# Nanobody substitutions against glutathione S-transferase U12

The target was the C-terminal domain of Arabidopsis thaliana glutathione S-transferase U12: LPSERAFARFWAHFVDGKLFESIDAVAGAKDDAARMTLAGNLMENLAALEEAFQKSSKGGDFFGGGNIGFVDITVGAIVGPISVIEAFSGVKFLRPDTTPGLIQWAEKFRAHEAVKPYMPTVAEFIEFAKKKF

The starting nanobody, numbered sequentially along its chain, was: EVQLVESGGGLVQPGRSLTLSCAASGFTVSDNVVGWYRQAPGKQRELVAAIYQKIKVYADSVKGRFTISRDNAKNSIYLQMNSLRPEDTALYYCAAQWDDDSLGEYWGQGTQVTVSS

All structures and effects on binding were computed, not measured.

## CDR1 and CDR2 against the target helices

The first candidate changed the nanobody's Val33 to Trp in CDR1 and was expected to bind far more weakly than the starting design, which remained the reference. Valine had rested against target Phe7 and Phe10, whereas with tryptophan the binder could not be placed reliably. The indole was probably too large for the space beside those rings.

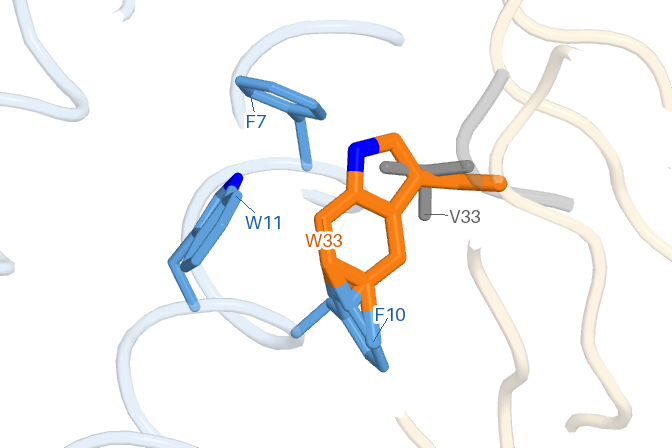
Val33 to Trp, with the old side chain in gray, the new one in orange and target Phe7, Phe10 and Trp11 in blue. These views use one predicted model apiece and draw its polar contacts as dashes; some don't hold up in repeat predictions, and the text doesn't count them.

Val33 to Met came next, with Gln53 to His in CDR2: predicted binding held about steady, and the reference stayed. Methionine kept both phenylalanine contacts and reached target Ala6, while histidine lay against target Lys55 as glutamine had. Binder Asp31 lost its salt bridge to that lysine, perhaps offsetting the added packing.

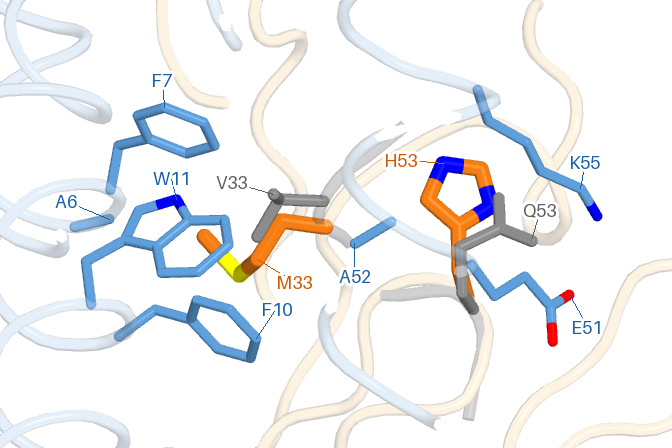
Val33 to Met and Gln53 to His, with target Ala6, Phe7, Phe10 and Lys55.

With Lys56 to Ile in CDR2, the interface was predicted to bind better, and this candidate became the reference. Both residues hydrogen-bonded to target Lys18 through their backbone, so the bond did not need the lysine side chain. Removing a positive charge near Lys18 may have helped, as may new packing between binder Asp31 and target Lys55.

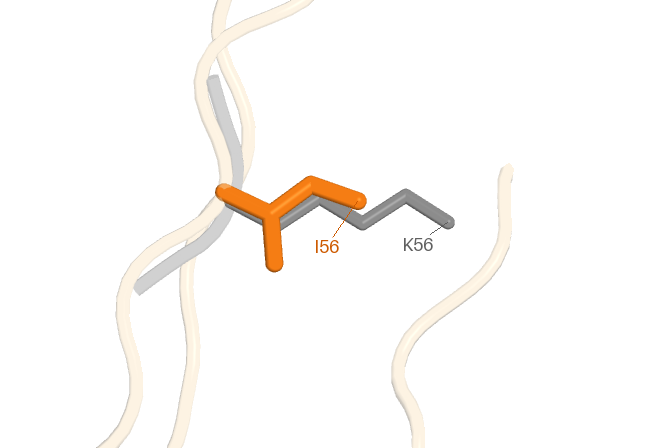
Lys56 to Ile, with no target residue close enough to be drawn.

The predicted effect of Val33 to Pro with Gln53 to Leu was stronger binding, and both were carried forward. Proline kept target Phe7 but gave up Phe10. Leucine extended the contact with target Lys55 to Glu51 and Ala52, plausibly suiting a patch formed by alanine and the carbon stems of charged residues. Hydrogen bonds also appeared from binder Tyr52 to target Ser56 and from binder Glu105 to the backbone of target Phe7. Neither substitution could be credited alone.

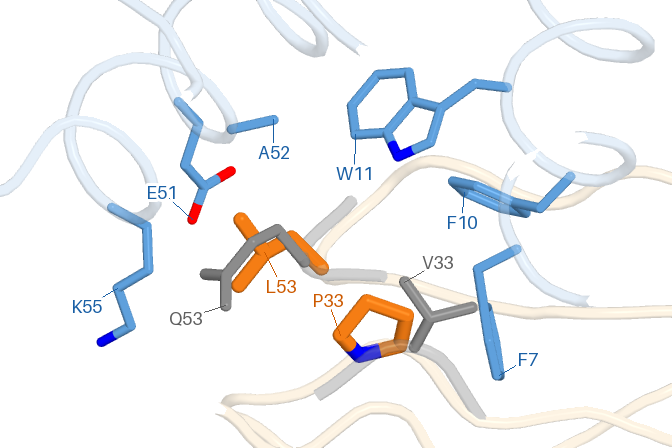
Val33 to Pro and Gln53 to Leu, with target Phe7, Phe10, Glu51, Ala52 and Lys55.

Relative to this new reference, Val57 to Trp in CDR2 made the modelled interaction much weaker. Valine had nestled among target Phe10, His13 and Phe14. Tryptophan lost Phe14, binder Leu47 left target His13, and both newly gained hydrogen bonds disappeared, suggesting that the bulky ring shifted the binder.

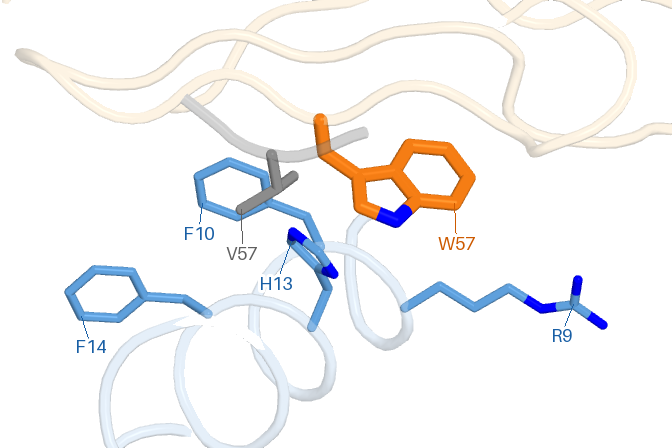
Val57 to Trp, with target Arg9, Phe10, His13 and Phe14.

Against the target, the Leu53 to Glu form was predicted to perform far worse than the reference. Glutamate made a salt bridge with target Lys55, but surrendered the packing against Glu51 and Ala52 and brought its negative charge close to Glu51. Repulsion and lost packing probably outweighed the new ion pair.

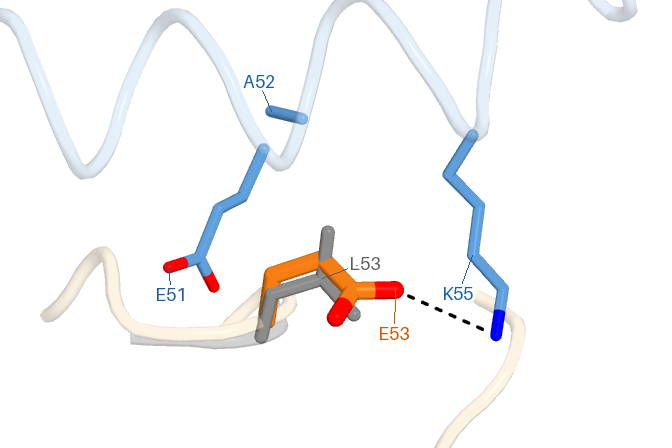
Leu53 to Glu, with target Glu51, Ala52 and Lys55.

## Around the start of the target's first helix

The candidate carrying Glu105 to Thr in CDR3 was expected to bind about as tightly as the reference, and it was not kept. Glutamate had lain against target Ala6 and Phe7 and hydrogen-bonded to the backbone of each. Threonine retained both interactions with Ala6 only, so a short polar side chain apparently sufficed.

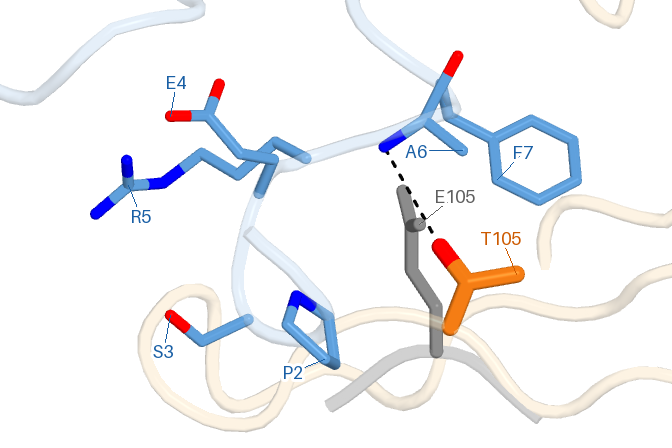
Glu105 to Thr, with target Arg5, Ala6 and Phe7.

Tyr58 to Thr in CDR2 was paired with Glu105 to Arg: computed binding deteriorated sharply. Position 58 only grazed target His13 in either form. Arginine found no lasting partner in place of target Ala6 and Phe7, and binder Asp31 and Tyr52 lost their polar links to target Lys55 and Ser56. Helix amino ends generally favor negative charge, which made arginine a plausible cause, though its effect was not isolated.

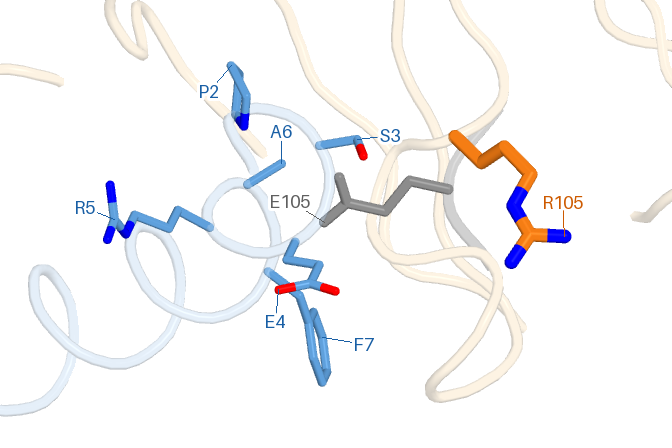
Glu105 to Arg, with target Arg5, Ala6 and Phe7.

For Ile51 to Leu in CDR2 with Gln97 to Tyr in CDR3, the interface was predicted to bind worse. Position 51 still only brushed target Phe10, and tyrosine met target Phe7 as glutamine had. Binder Leu47 gained contact with Phe10, while binder Tyr52 lost its bond to target Ser56. These contacts did not reveal which substitution was responsible.

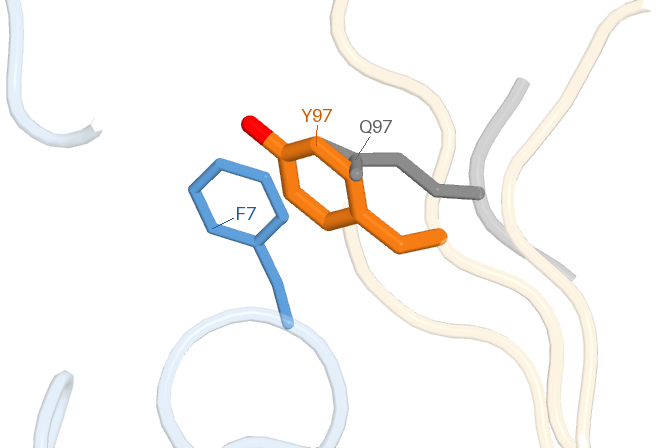
Gln97 to Tyr, with target Phe7.

The computed effect of Glu105 to Ile was weaker binding. Isoleucine touched target Ser3 as well as Ala6 and Phe7, and binder Leu103 reached target Glu4. A hydrocarbon side chain, however, could not hydrogen-bond to the target backbone. Taken with the threonine candidate, this suggested that such a bond mattered more here than extra packing.

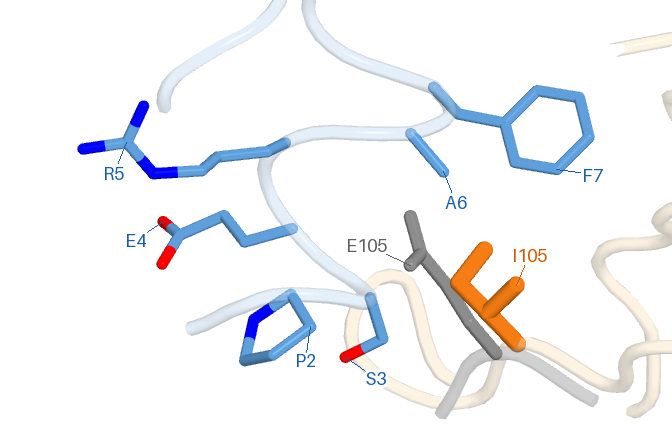
Glu105 to Ile, with target Ser3, Glu4, Ala6 and Phe7.

Relative to the reference, Gly35 to Phe in CDR1 made the predicted interaction far weaker. Glycine had scarcely reached target Phe7, whereas the new ring pressed against Ala6 and Phe10. Binder Tyr37, Tyr52 and Glu105 lost hydrogen bonds to target Ala6, Ser56 and Phe7, respectively, as though the ring had wedged the surfaces apart.

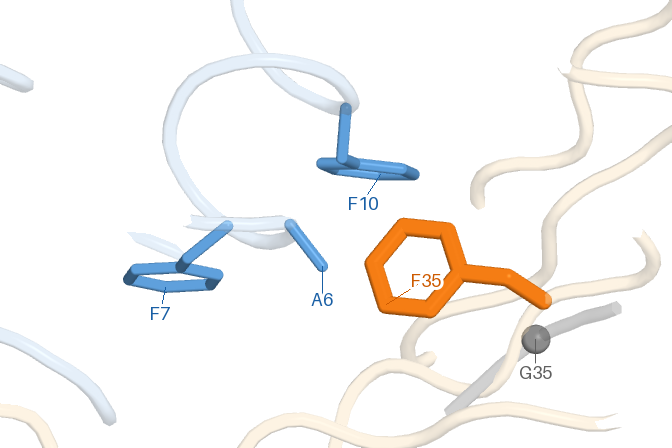
Gly35 to Phe, with target Ala6, Phe7 and Phe10.

The form combining Pro33 to Leu with Gln97 to Gly performed worse than the reference in the predictions. Leucine added target Phe10 to the existing Phe7 contact, but glycine hardly reached Phe7, and binder Glu105 lost its hold on that residue too. Looser packing around Phe7 may have explained the decline, although the two substitutions were not separated.

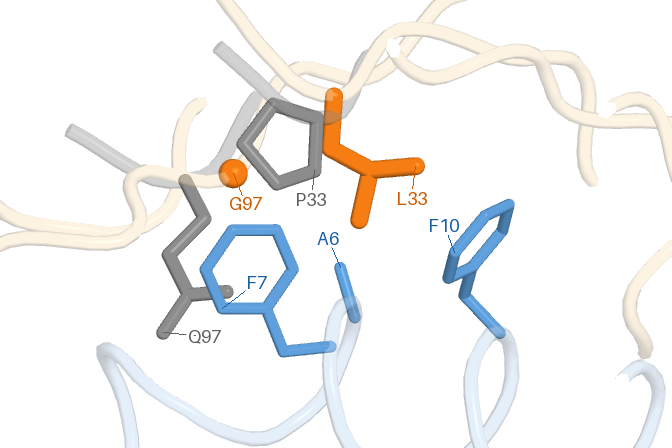
Pro33 to Leu and Gln97 to Gly, with target Ala6, Phe7 and Phe10.

## The middle of CDR3

The Gly104 to Lys candidate was expected to bind more tightly, and it became the reference. Neither residue made a persistent contact with the target, so the contacts left this gain unexplained.

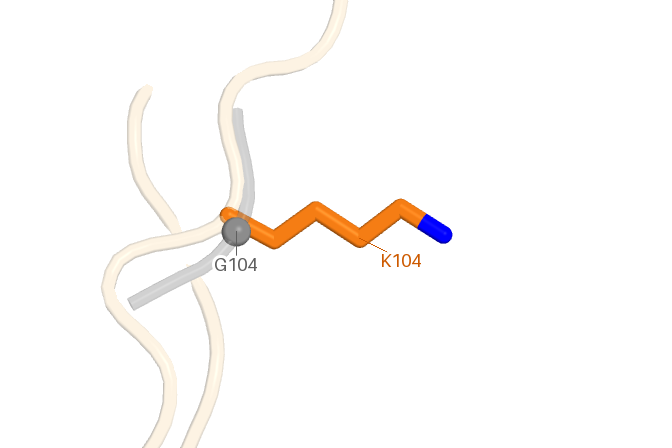
Gly104 to Lys, with no target residue near enough to be shown.

Asp100 to Ile followed: predicted binding deteriorated. Aspartate had only skimmed target Lys58, while isoleucine settled against target Trp11, Ser56 and Val71, and binder Asp101 reached target Gly64. Binder Tyr52 lost its hydrogen bond to Ser56, so the new packing may have come at the expense of a more useful polar contact.

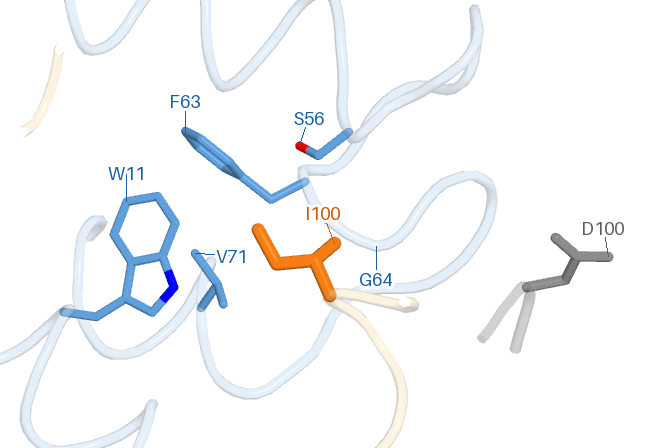
Asp100 to Ile, with the old binder laid onto the new pose beside target Trp11, Ser56, Gly64 and Val71.

## CDR2 and the aromatic patch

With Ala50 to Leu, the modelled interface bound far worse. Alanine had sat against target Phe10, and leucine reached Phe7 as well. However, binder Ile55 parted from target Trp11, and the bond from binder Tyr52 to target Ser56 was again lost. The larger side chain probably kept its neighbors from seating closely.

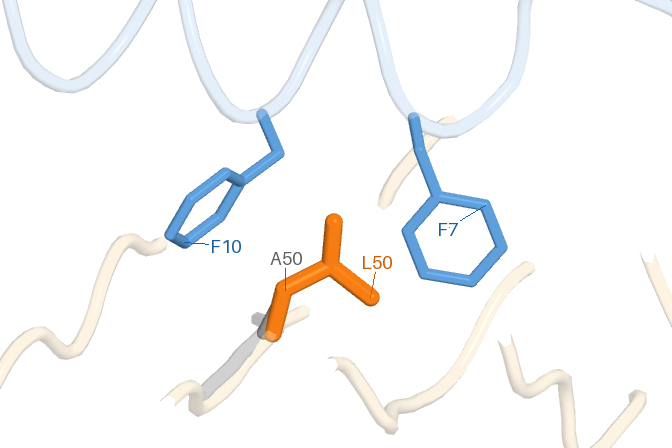
Ala50 to Leu, with target Phe7 and Phe10.

The expected effect of Val57 to Leu was much weaker binding. Leucine preserved valine's contacts with target Phe10, His13 and Phe14 and added Lys18. Although binder Lys54 and Tyr58 also gained contacts, binder Ile55 and Ala95 lost theirs with target Trp11 and Phe7. As with tryptophan, extra bulk here seemed to disturb the fit elsewhere.

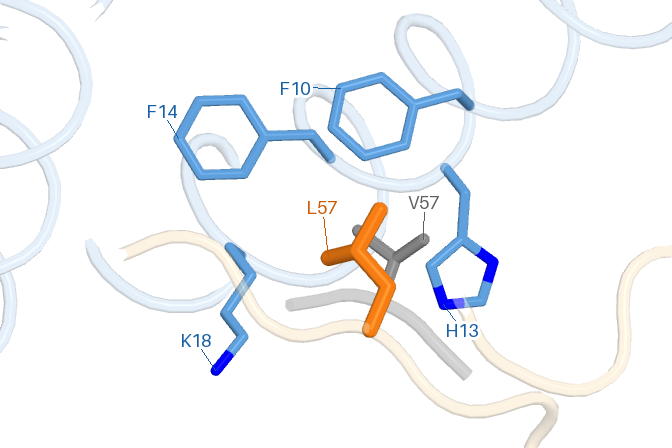
Val57 to Leu, with target Phe10, His13, Phe14 and Lys18.

## The whole interface

The best candidate combined Val33 to Pro, Gln53 to Leu, Lys56 to Ile and Gly104 to Lys, and was predicted to bind far better than the start, with a confidently modelled interface.

Its sequence was: EVQLVESGGGLVQPGRSLTLSCAASGFTVSDNPVGWYRQAPGKQRELVAAIYLKIIVYADSVKGRFTISRDNAKNSIYLQMNSLRPEDTALYYCAAQWDDDSLKEYWGQGTQVTVSS

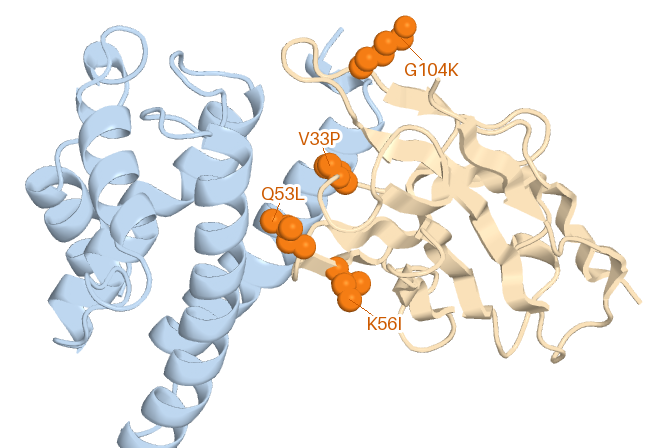
The final complex, with the target in pale blue, the binder in pale orange and side chains that differ from the start as orange spheres.

The predictions favored a close, largely hydrophobic fit over target Phe7, Phe10, Trp11 and Phe14, supplied by binder Pro33, Ala50, Tyr52, Ile55, Val57 and Gln97. Alongside it, they preferred leucine at binder position 53, isoleucine over lysine at 56 and, for unclear reasons, lysine at 104.

Polar contacts framed this core. Binder Asp31 and Lys54 paired with target Lys55 and Glu51, and binder Tyr52 bonded to target Ser56, a link lost in many candidates predicted to be weaker. Binder position 105 did best with glutamate or threonine, both able to hydrogen-bond to the backbone of target Ala6.

The predictions disfavored tryptophan at binder position 33, added bulk at 35, 50 and 57, negative charge at 53, and isoleucine at 100 or 105. Extra packing generally did not pay when it displaced existing hydrogen bonds or contacts with the target's aromatic rings.